The target was a HutD family protein from Rhodococcus: MPTPIEIVHHEDRTRVPWKNGAGFTEEIAVDDAWRISVADLGADPTLFSAFAGRARVFTVIGDFGVTFEIDGQPTSIAPLEPFPFDGALTPTCVPDGPTKAFNIMVDDASRAATVQRVDLTEQSVTTDPDAVTAVYVHLGRAGDAGPGDCLLVRHESIEIAGTATVLVAVIREIRHRMPEATAEQAPASH

The starting antibody Fv, numbered sequentially along each chain: VH: QVQLVQSGAEVKKPGASVKVSCKGSGYTFTAYFMHWVRQAPGQRLEWIGEIRPKDGEPYYNQKFKGRVTLTVDISASTAYMELSSLRSEDTAVYYCARSPGIPVYFAPFAVWGQGTLVTVSS VL: DVVMTQSPLSLPVTPGEPASISCRSSQSANFDGLPNGLNWYLQKPGQSPQLLIYGVSKRASGVPDRFSGSGSGTDFTLKISRVEAEDVGVYYCMQTNETSDTFGQGTKVEIK

Structure prediction before any mutation:
């Protein structure tokens, strides 16, 4: 029987340069409609590339937070604080020191994504069979996954437990407010 | 620096229409949803609807469907709310507000316009 | 239709004392089937509303740490650990779901 949980170990990731050449991303998993990755930000200010038609959730996983400047507006982002934004934006990222980020990008016409910090010593996570769930281990362990590793569960209901601080990313079909022509079925969607 | 600036106060007779503008500045207009909210004198805030400027697709509170039209002019960074068949109970301050332009499980309205008083009287 | 009920509707306070505002929803606070579609706003006298708390418990930029939000499901609370004179105004909760953004009645906070 194939295992419903895939572990992407941090040692096995493919390193991909950014479009603007200013940094690198390591892919955890990719699909036509979504991408899960880790970015190495260093300590220097960096202009992020635009990814029009994508929604992004950016979460710092290093020891130092960052400040995003978007349209001249600074926003401080603390470690493990998920920050969603439209991929067409090109923030200038100003780290407080050398750091890394966990990134989710999804096609914003078909997918929705969330990221939550969870302490597995306080509660377990049950994955949604209607979703793709990525559990990034920040600290501690969840089964055979240690810090920097990511568990992937695709369309299965699985309990994830451990002694870990994790980021839980959930990617599912968009259920955004629907046009009038399709709204007759919306109340039955759960 | 980020601002939403609305058109001035309006006085209308019952049965007329009103069109309120909301000009955004200091930000990427198409990267955020625009919402409209009203507040009748002494009453709670009431959400009217939203529009995503990059695709121009509005979504309305059912209470207002058929009487409200939300539009955008991307080149002018301006959103519009038009309310027709006005009644005296439509007298209110009308606000625009923006929220993140992505599907998330919450819609924080972090930036608001100054409000536009619309008075409907005979 | 979502119904949001705030309690109390009027809250006279003494500066320096704590304050607590309750918000109850007729439906669980979800958007796209996920939790945390509950926000809090303050409307100071003569001003537009301003965002205080989003996602149940996260403070908006520039909001002092004396403001905190909590809750889950249908029951939510905004707390002010020590009320200051500048905190007067009407506080609104707002729930986002798949069809609407719905505000509570408001809680008027005023100095005794």
């Amino acid at each position: 029987m194939p295992t419903p949980i895939e572990i992407v170990h941090h040692e096995d990731r493919t390193r991909v340069p950014w479009k603007n050449g200013a940094g690198f991303t390591e892919e955890i998993a990719v699909d036509d409609a979504w991408r899960i990755s880790v970015a190495d930000l260093g300590a220097d200010p960096t202009l992020f590339s635009a990814f029009a038609g994508r929604a992004r959730v950016f979460t710092v996983i290093g020891d130092f937070g960052v400040t995003f400047e978007i349209d001249g507006q600074p926003t401080s982002i603390a470690p493990l604080e998920p920050f969603p934004f439209d991929g067409a934006l090109t923030p200038t990222c100003v780290p407080d020191g050398p750091t890394k980020a966990f990134n989710i990008m999804v096609d914003d016409a078909s997918r929705a994504a969330t990221v939550q910090r969870v302490d597995l010593t306080e509660q377990s996570v049950t994955t949604d069979p209607d979703a793709v769930t990525a559990v990034y281990v920040h600290l501690g362990r969840a089964g055979d996954a240690g810090p920097g590793d990511c568990l992937l569960v695709r369309h299965e209901s699985i309990e994830i437990a451990g002694t870990a601080t994790v980021l839980v990313a959930v990617i599912r079909e968009i259920r955004h407010r629907m046009p009038e022509a399709t709204a007759e079925q919306a109340p039955a969607s759960h | 620096q980020v601002q939403l600036v609305q058109s001035g106060a309006e006085v209308k007779k019952p049965g007329a229409s009103v069109k309120v503008s909301c000009k955004g500045s200091g930000y990427t207009f198409t990267a955020y949803f625009m919402h409209w909210v009203r507040q009748a004198p002494g009453q709670r805030l009431e959400w009217i609807g939203e529009i995503r400027p990059k695709d121009g697709e509005p979504y309305y509170n059912q209470k207002f469907k058929g009487r409200v039209t939300l539009t955008v002019d991307i080149s002018a960074s301006t959103a519009y709310m038009e309310l027709s068949s006005l009644r005296s109970e439509d007298t209110a301050v009308y606000y625009c507000a923006r929220s993140p332009g992505i599907p998330v499980y919450f819609a924080p309205f972090a930036v608001w316009g100054q409000g536009t008083l619309v008075t409907v009287s005979s | 239709d979502v119904v949001m009920t705030q309690s109390p509707l009027s809250l006279p306070v003494t500066p320096g004392e704590p304050a607590s505002i309750s918000c109850r929803s007729s439906q669980s606070a979800n958007f796209d089937g996920l939790p945390n579609g509950l926000n809090w706003y303050l409307q100071k006298p003569g001003q537009s509303p301003q965002l205080l708390i989003y996602g149940v418990s996260k403070r908006a930029s520039g909001v002092p740490d004396r403001f905190s939000g909590s809750g889950s499901g249908t029951d939510f609370t905004l707390k002010i650990s020590r009320v200051e004179a500048e905190d007067v105004g009407v506080y609104y909760c707002m729930q986002t779901n798949e069809t609407s953004d719905t505000f509570g009645q408001g809680t008027k906070v005023e100095i005794k």

Every structure and outcome here was a computed prediction, not a laboratory measurement.

Once heavy-chain Y32F was in the sequence, predicted affinity was far lower. Tyr32, in CDR-H1, had only grazed target Ile70 and Leu89, yet without its hydroxyl the antibody could not be placed reliably. Those faint contacts did not explain the loss. The starting design remained the incumbent.

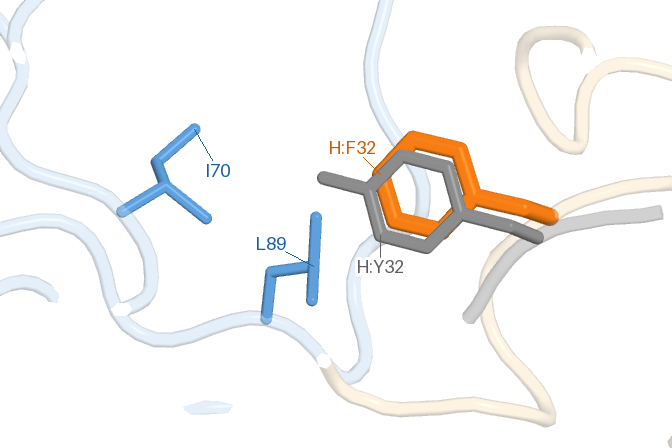
Heavy-chain Y32F near target Ile70 and Leu89, with the old side chain gray, the new one orange and target residues blue. Here and below, any dashes link polar atoms that lie close in one sampled model; the text counts only contacts that most of the models share.

The light-chain D32N variant seemed, as modelled, to bind more strongly than the incumbent, and replaced it. This CDR-L1 residue gave up a backbone hydrogen bond to target Arg172 and came to brush target Asp128, while light-chain Lys58 gained contact with target Glu81. Removing a negative charge may have made the approach to the target's aspartate easier.

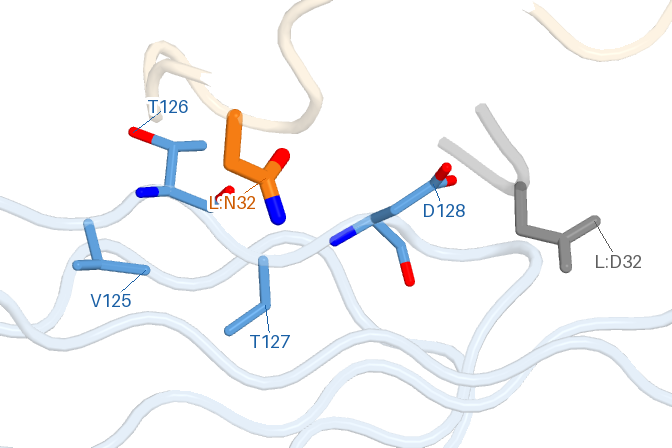
Light-chain D32N near target Val125 to Asp128, with the old binder laid onto the new pose.

Heavy-chain I102V left the antibody a stronger predicted binder and was kept. In CDR-H3, Ile102 had rested against target Ala55, Pro84, Phe85 and Asp86. The shorter valine held the nonpolar contacts and cleared the aspartate, plausibly a better fit for a hydrophobic side chain. Light-chain Glu98 also gained a salt bridge with target Arg172.

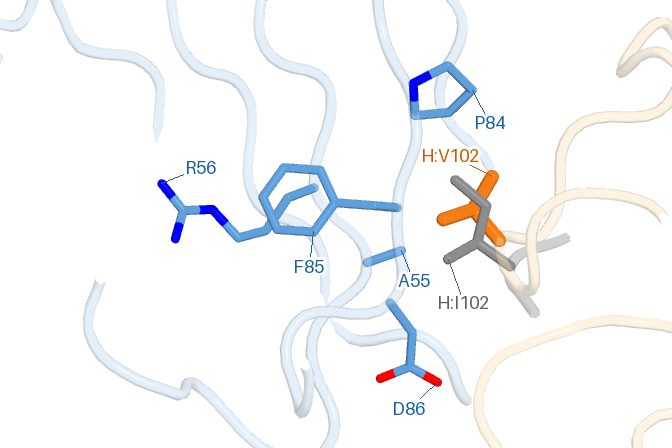
Heavy-chain I102V with target Ala55, Pro84, Phe85 and Asp86.

With heavy-chain V104G and light-chain L34F in place, computed affinity was higher, and both were carried forward. Heavy-chain Val104 had leaned on target Thr114, whereas glycine only skimmed target Ala112 to Thr114, and neighbouring heavy-chain Tyr105 gained packing against target Val57 and Pro84. In CDR-L1, Phe34 kept leucine's contacts with target Gln116 and Val168 and added Val118 and Val125, although light-chain Pro35 lost a backbone hydrogen bond to target Gln116. Broader hydrophobic packing may have helped, but neither mutation was tested alone.

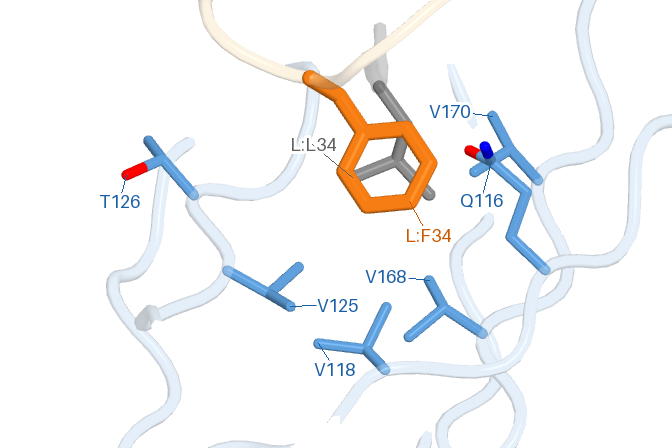
Light-chain L34F with target Gln116, Val118, Val125 and Val168.

The heavy-chain E57D variant was predicted to bind about as strongly as the incumbent, which stayed. Neither glutamate nor the shorter aspartate made a lasting target contact from this CDR-H2 position, so the length of the acid probably mattered little.

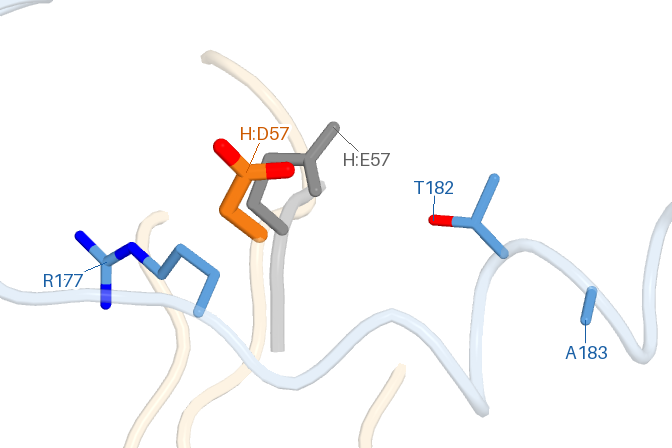
Heavy-chain E57D with target Arg177, Thr182 and Ala183.

Heavy-chain Y105F left an about equally good binder in the prediction and was not adopted. The pose shifted, but this CDR-H3 ring still lay against target Val57, Pro84 and Thr114, and now reached Pro82. That largely nonpolar patch appeared to have little need of the hydroxyl.

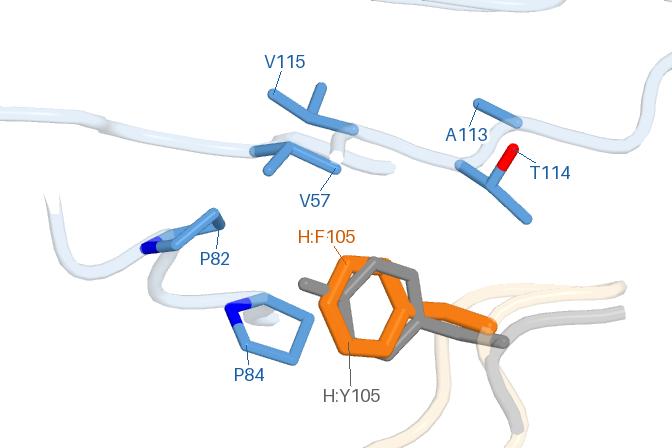
Heavy-chain Y105F with target Val57, Pro82, Pro84 and Thr114.

Once heavy-chain P103Y was introduced, expected affinity was lower, and the incumbent stood. Pro103, in CDR-H3, had nestled against target Asp108 and Ile174, with a backbone-to-backbone hydrogen bond to target Ala113. Tyrosine touched target Ile174 and His176 but lost that bond. In the shifted pose, heavy-chain Pro100 left target Pro84, while light-chain Asn32 and Phe34 gained contacts with target Arg172 and Thr114, respectively. Proline's rigid ring may have shaped the loop for backbone pairing.

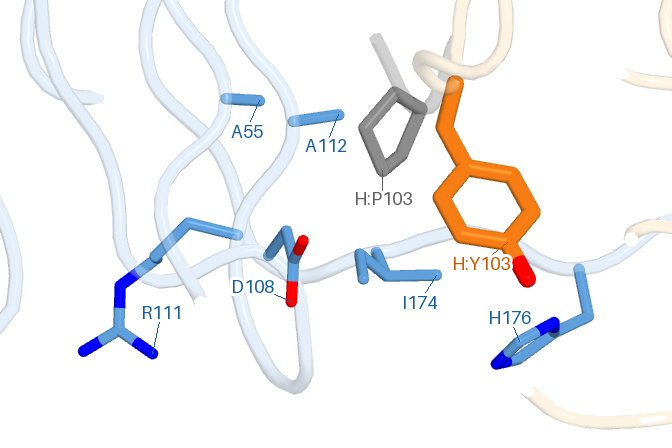
Heavy-chain P103Y with target Asp108, Ile174 and His176.

The heavy-chain F106L variant appeared, by computation, to bind about as strongly as the incumbent and was set aside. Phe106 in CDR-H3 had made only glancing contact with target Thr114 and Gln116, and leucine just grazed Thr114. Light-chain Tyr54 gained a hydrogen bond to target Glu81. The aromatic ring at heavy-chain 106 seemed dispensable.

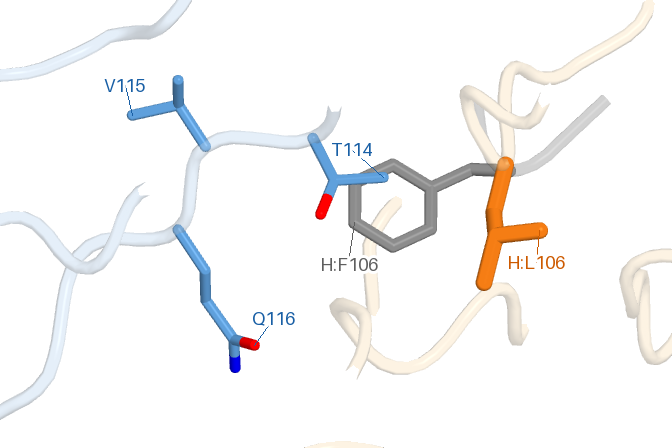
Heavy-chain F106L with target Thr114, Val115 and Gln116.

Heavy-chain G101K and G104L together left a far weaker predicted binder and were dropped. In CDR-H3, Gly101 had brushed target Ala55 and Asp86, and Gly104 target Ala112 to Thr114. With lysine and leucine there, no dependable pose emerged. The large side chains may have crowded the interface or blocked backbone angles open to glycine, but their effects could not be separated.

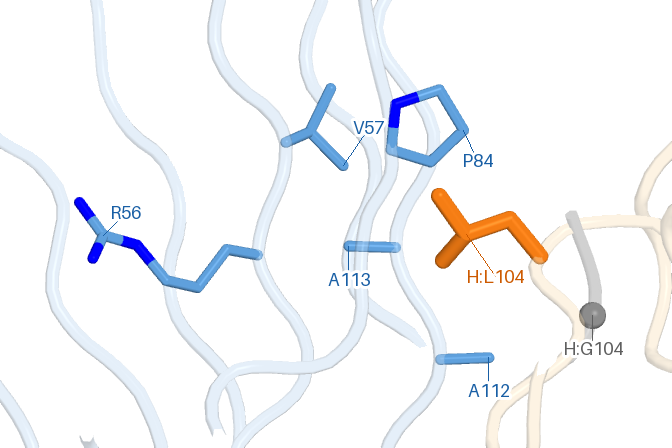
Heavy-chain G104L with target Arg56, Val57, Pro84, Ala112 and Ala113.

With light-chain T96N in the sequence, modelled affinity was essentially unchanged, and the incumbent was retained. Neither residue engaged the target steadily from this CDR-L3 site. The pose moved, bringing light-chain Phe34 against target Thr114 and Arg172 and letting light-chain Tyr54 hydrogen-bond to target Glu81, without evident net benefit.

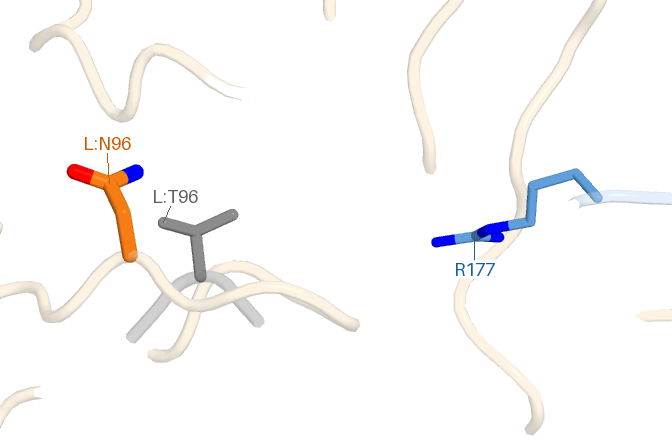
Light-chain T96N with target Arg177.

The variant carrying heavy-chain K54M and F106S was predicted to bind far less strongly than the incumbent and was discarded. Lys54 in CDR-H2 had formed salt bridges with target Asp86 and Asp108, but neutral methionine found no stable partner. Heavy-chain Ser106 lost phenylalanine's faint contacts. As the pose changed, heavy-chain Pro100 and Val102 came off target Pro84 and Ala55, respectively, and heavy-chain Arg52 exchanged its hydrogen bond to the backbone of target Asp108 for a salt bridge. Losing lysine's charge between the acids seemed the likelier cause, though it was not isolated.

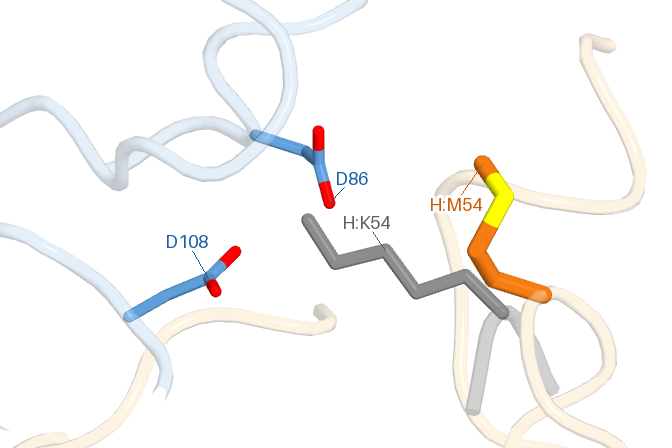
Heavy-chain K54M with target Asp86 and Asp108.

Heavy-chain T28H and G101N made the antibody a far weaker binder as modelled, and neither was kept. In CDR-H1, His28 preserved threonine's hydrogen bonds to target Asp71 and its contact with Leu89, and added packing against Asp71. Heavy-chain Asn101 hydrogen-bonded to target Asp86, which glycine had only brushed, and light-chain Ser100 gained a backbone hydrogen bond to target Arg177. These gains did not explain the outcome. A need for glycine at heavy-chain 101 would fit both this variant and the one containing G101K, but each carried a second mutation.

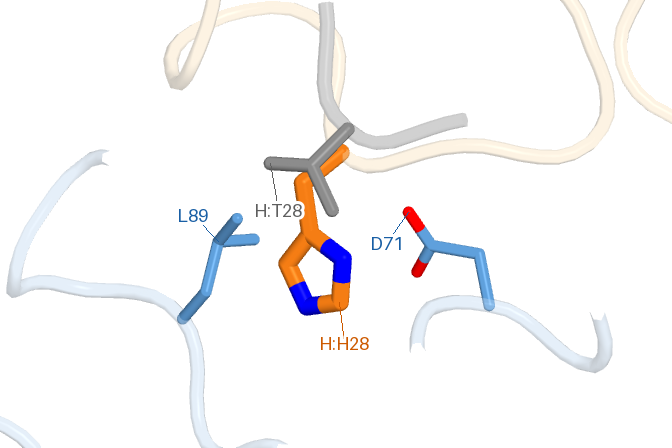
Heavy-chain T28H with target Asp71 and Leu89.

Once heavy-chain P103N was in place, predicted affinity was far lower, so the incumbent held. Asparagine still met target Ile174 but lost proline's packing against target Asp108 and the backbone bond to target Ala113. The pose shifted, and heavy-chain Pro100 again parted from target Pro84. Tyrosine had caused the same losses, supporting the inference that proline organised this part of CDR-H3.

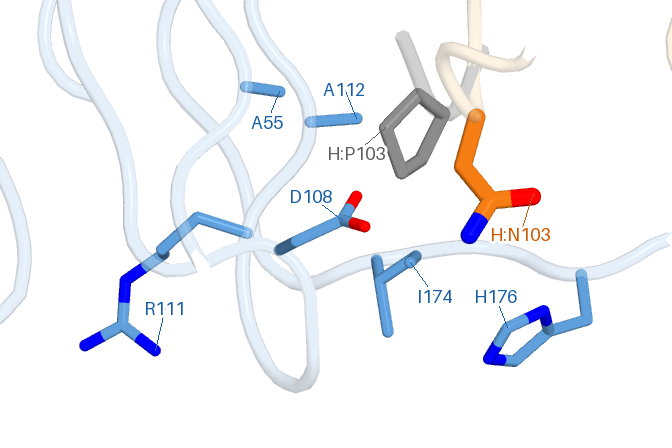
Heavy-chain P103N with target Asp108, Ala112 and Ile174.

The heavy-chain F106P variant seemed, in the prediction, to bind more strongly than the incumbent, and replaced it. Phenylalanine had skimmed target Thr114 and Gln116, and proline only grazed Thr114. In the altered pose, light-chain Phe34 and Pro35 settled against target Thr114 and Gln116, respectively, and light-chain Tyr54 hydrogen-bonded to target Glu81. That bond had also appeared with F106L, without benefit, so proline's restraint on the CDR-H3 backbone was a more plausible explanation.

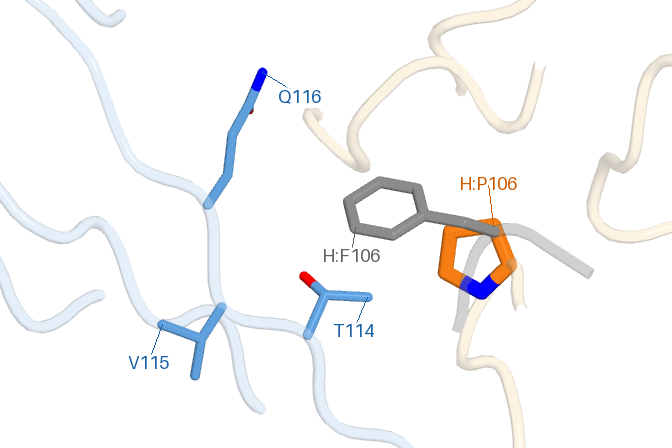
Heavy-chain F106P with target Thr114, Val115 and Gln116.

The best design combined heavy-chain I102V, V104G and F106P with light-chain D32N and L34F. It had a confidently modelled interface and was predicted to bind far more strongly than the start.

Its sequence was: VH: QVQLVQSGAEVKKPGASVKVSCKGSGYTFTAYFMHWVRQAPGQRLEWIGEIRPKDGEPYYNQKFKGRVTLTVDISASTAYMELSSLRSEDTAVYYCARSPGVPGYPAPFAVWGQGTLVTVSS VL: DVVMTQSPLSLPVTPGEPASISCRSSQSANFNGFPNGLNWYLQKPGQSPQLLIYGVSKRASGVPDRFSGSGSGTDFTLKISRVEAEDVGVYYCMQTNETSDTFGQGTKVEIK

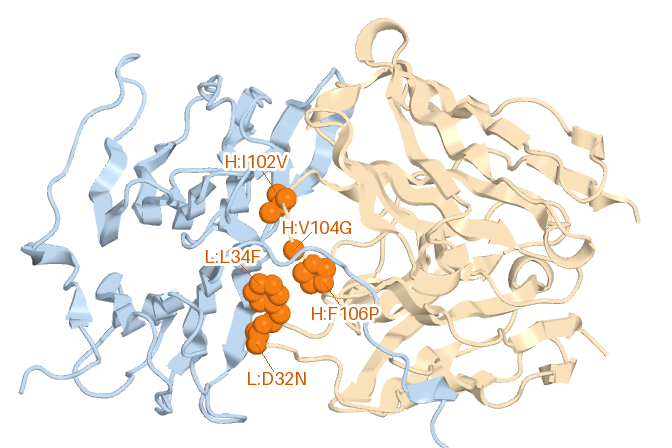
The whole final complex, with the target pale blue, the binder pale orange and side chains that differ from the start as orange spheres.

For this target, the predictions favored a CDR-H3 with a particular shape and mostly compact side chains. On the heavy chain, that meant a small hydrophobic residue at 102 against target Ala55, Pro84 and Phe85, proline at 103 pairing its backbone with target Ala113, an aromatic ring at 105 over target Val57 and Pro84, and proline at 106. On the light chain, they favored neutral asparagine over aspartate at 32. Glycines at heavy-chain 101 and 104 and a large hydrophobic ring at light-chain 34 were also supported, though only by paired mutations.

Around that core, the favored design matched the target's polar groups. Heavy-chain Lys54 bridged target Asp86 and Asp108, heavy-chain Thr28 hydrogen-bonded to target Asp71, heavy-chain Glu50 and light-chain Asp101 paired with target Arg177, and light-chain Glu98 met target Arg172 and Arg175. The predictions argued against replacing heavy-chain Pro103 or removing the hydroxyl of heavy-chain Tyr32 and, less certainly, against neutralising heavy-chain Lys54 or adding bulk at heavy-chain 101 and 104.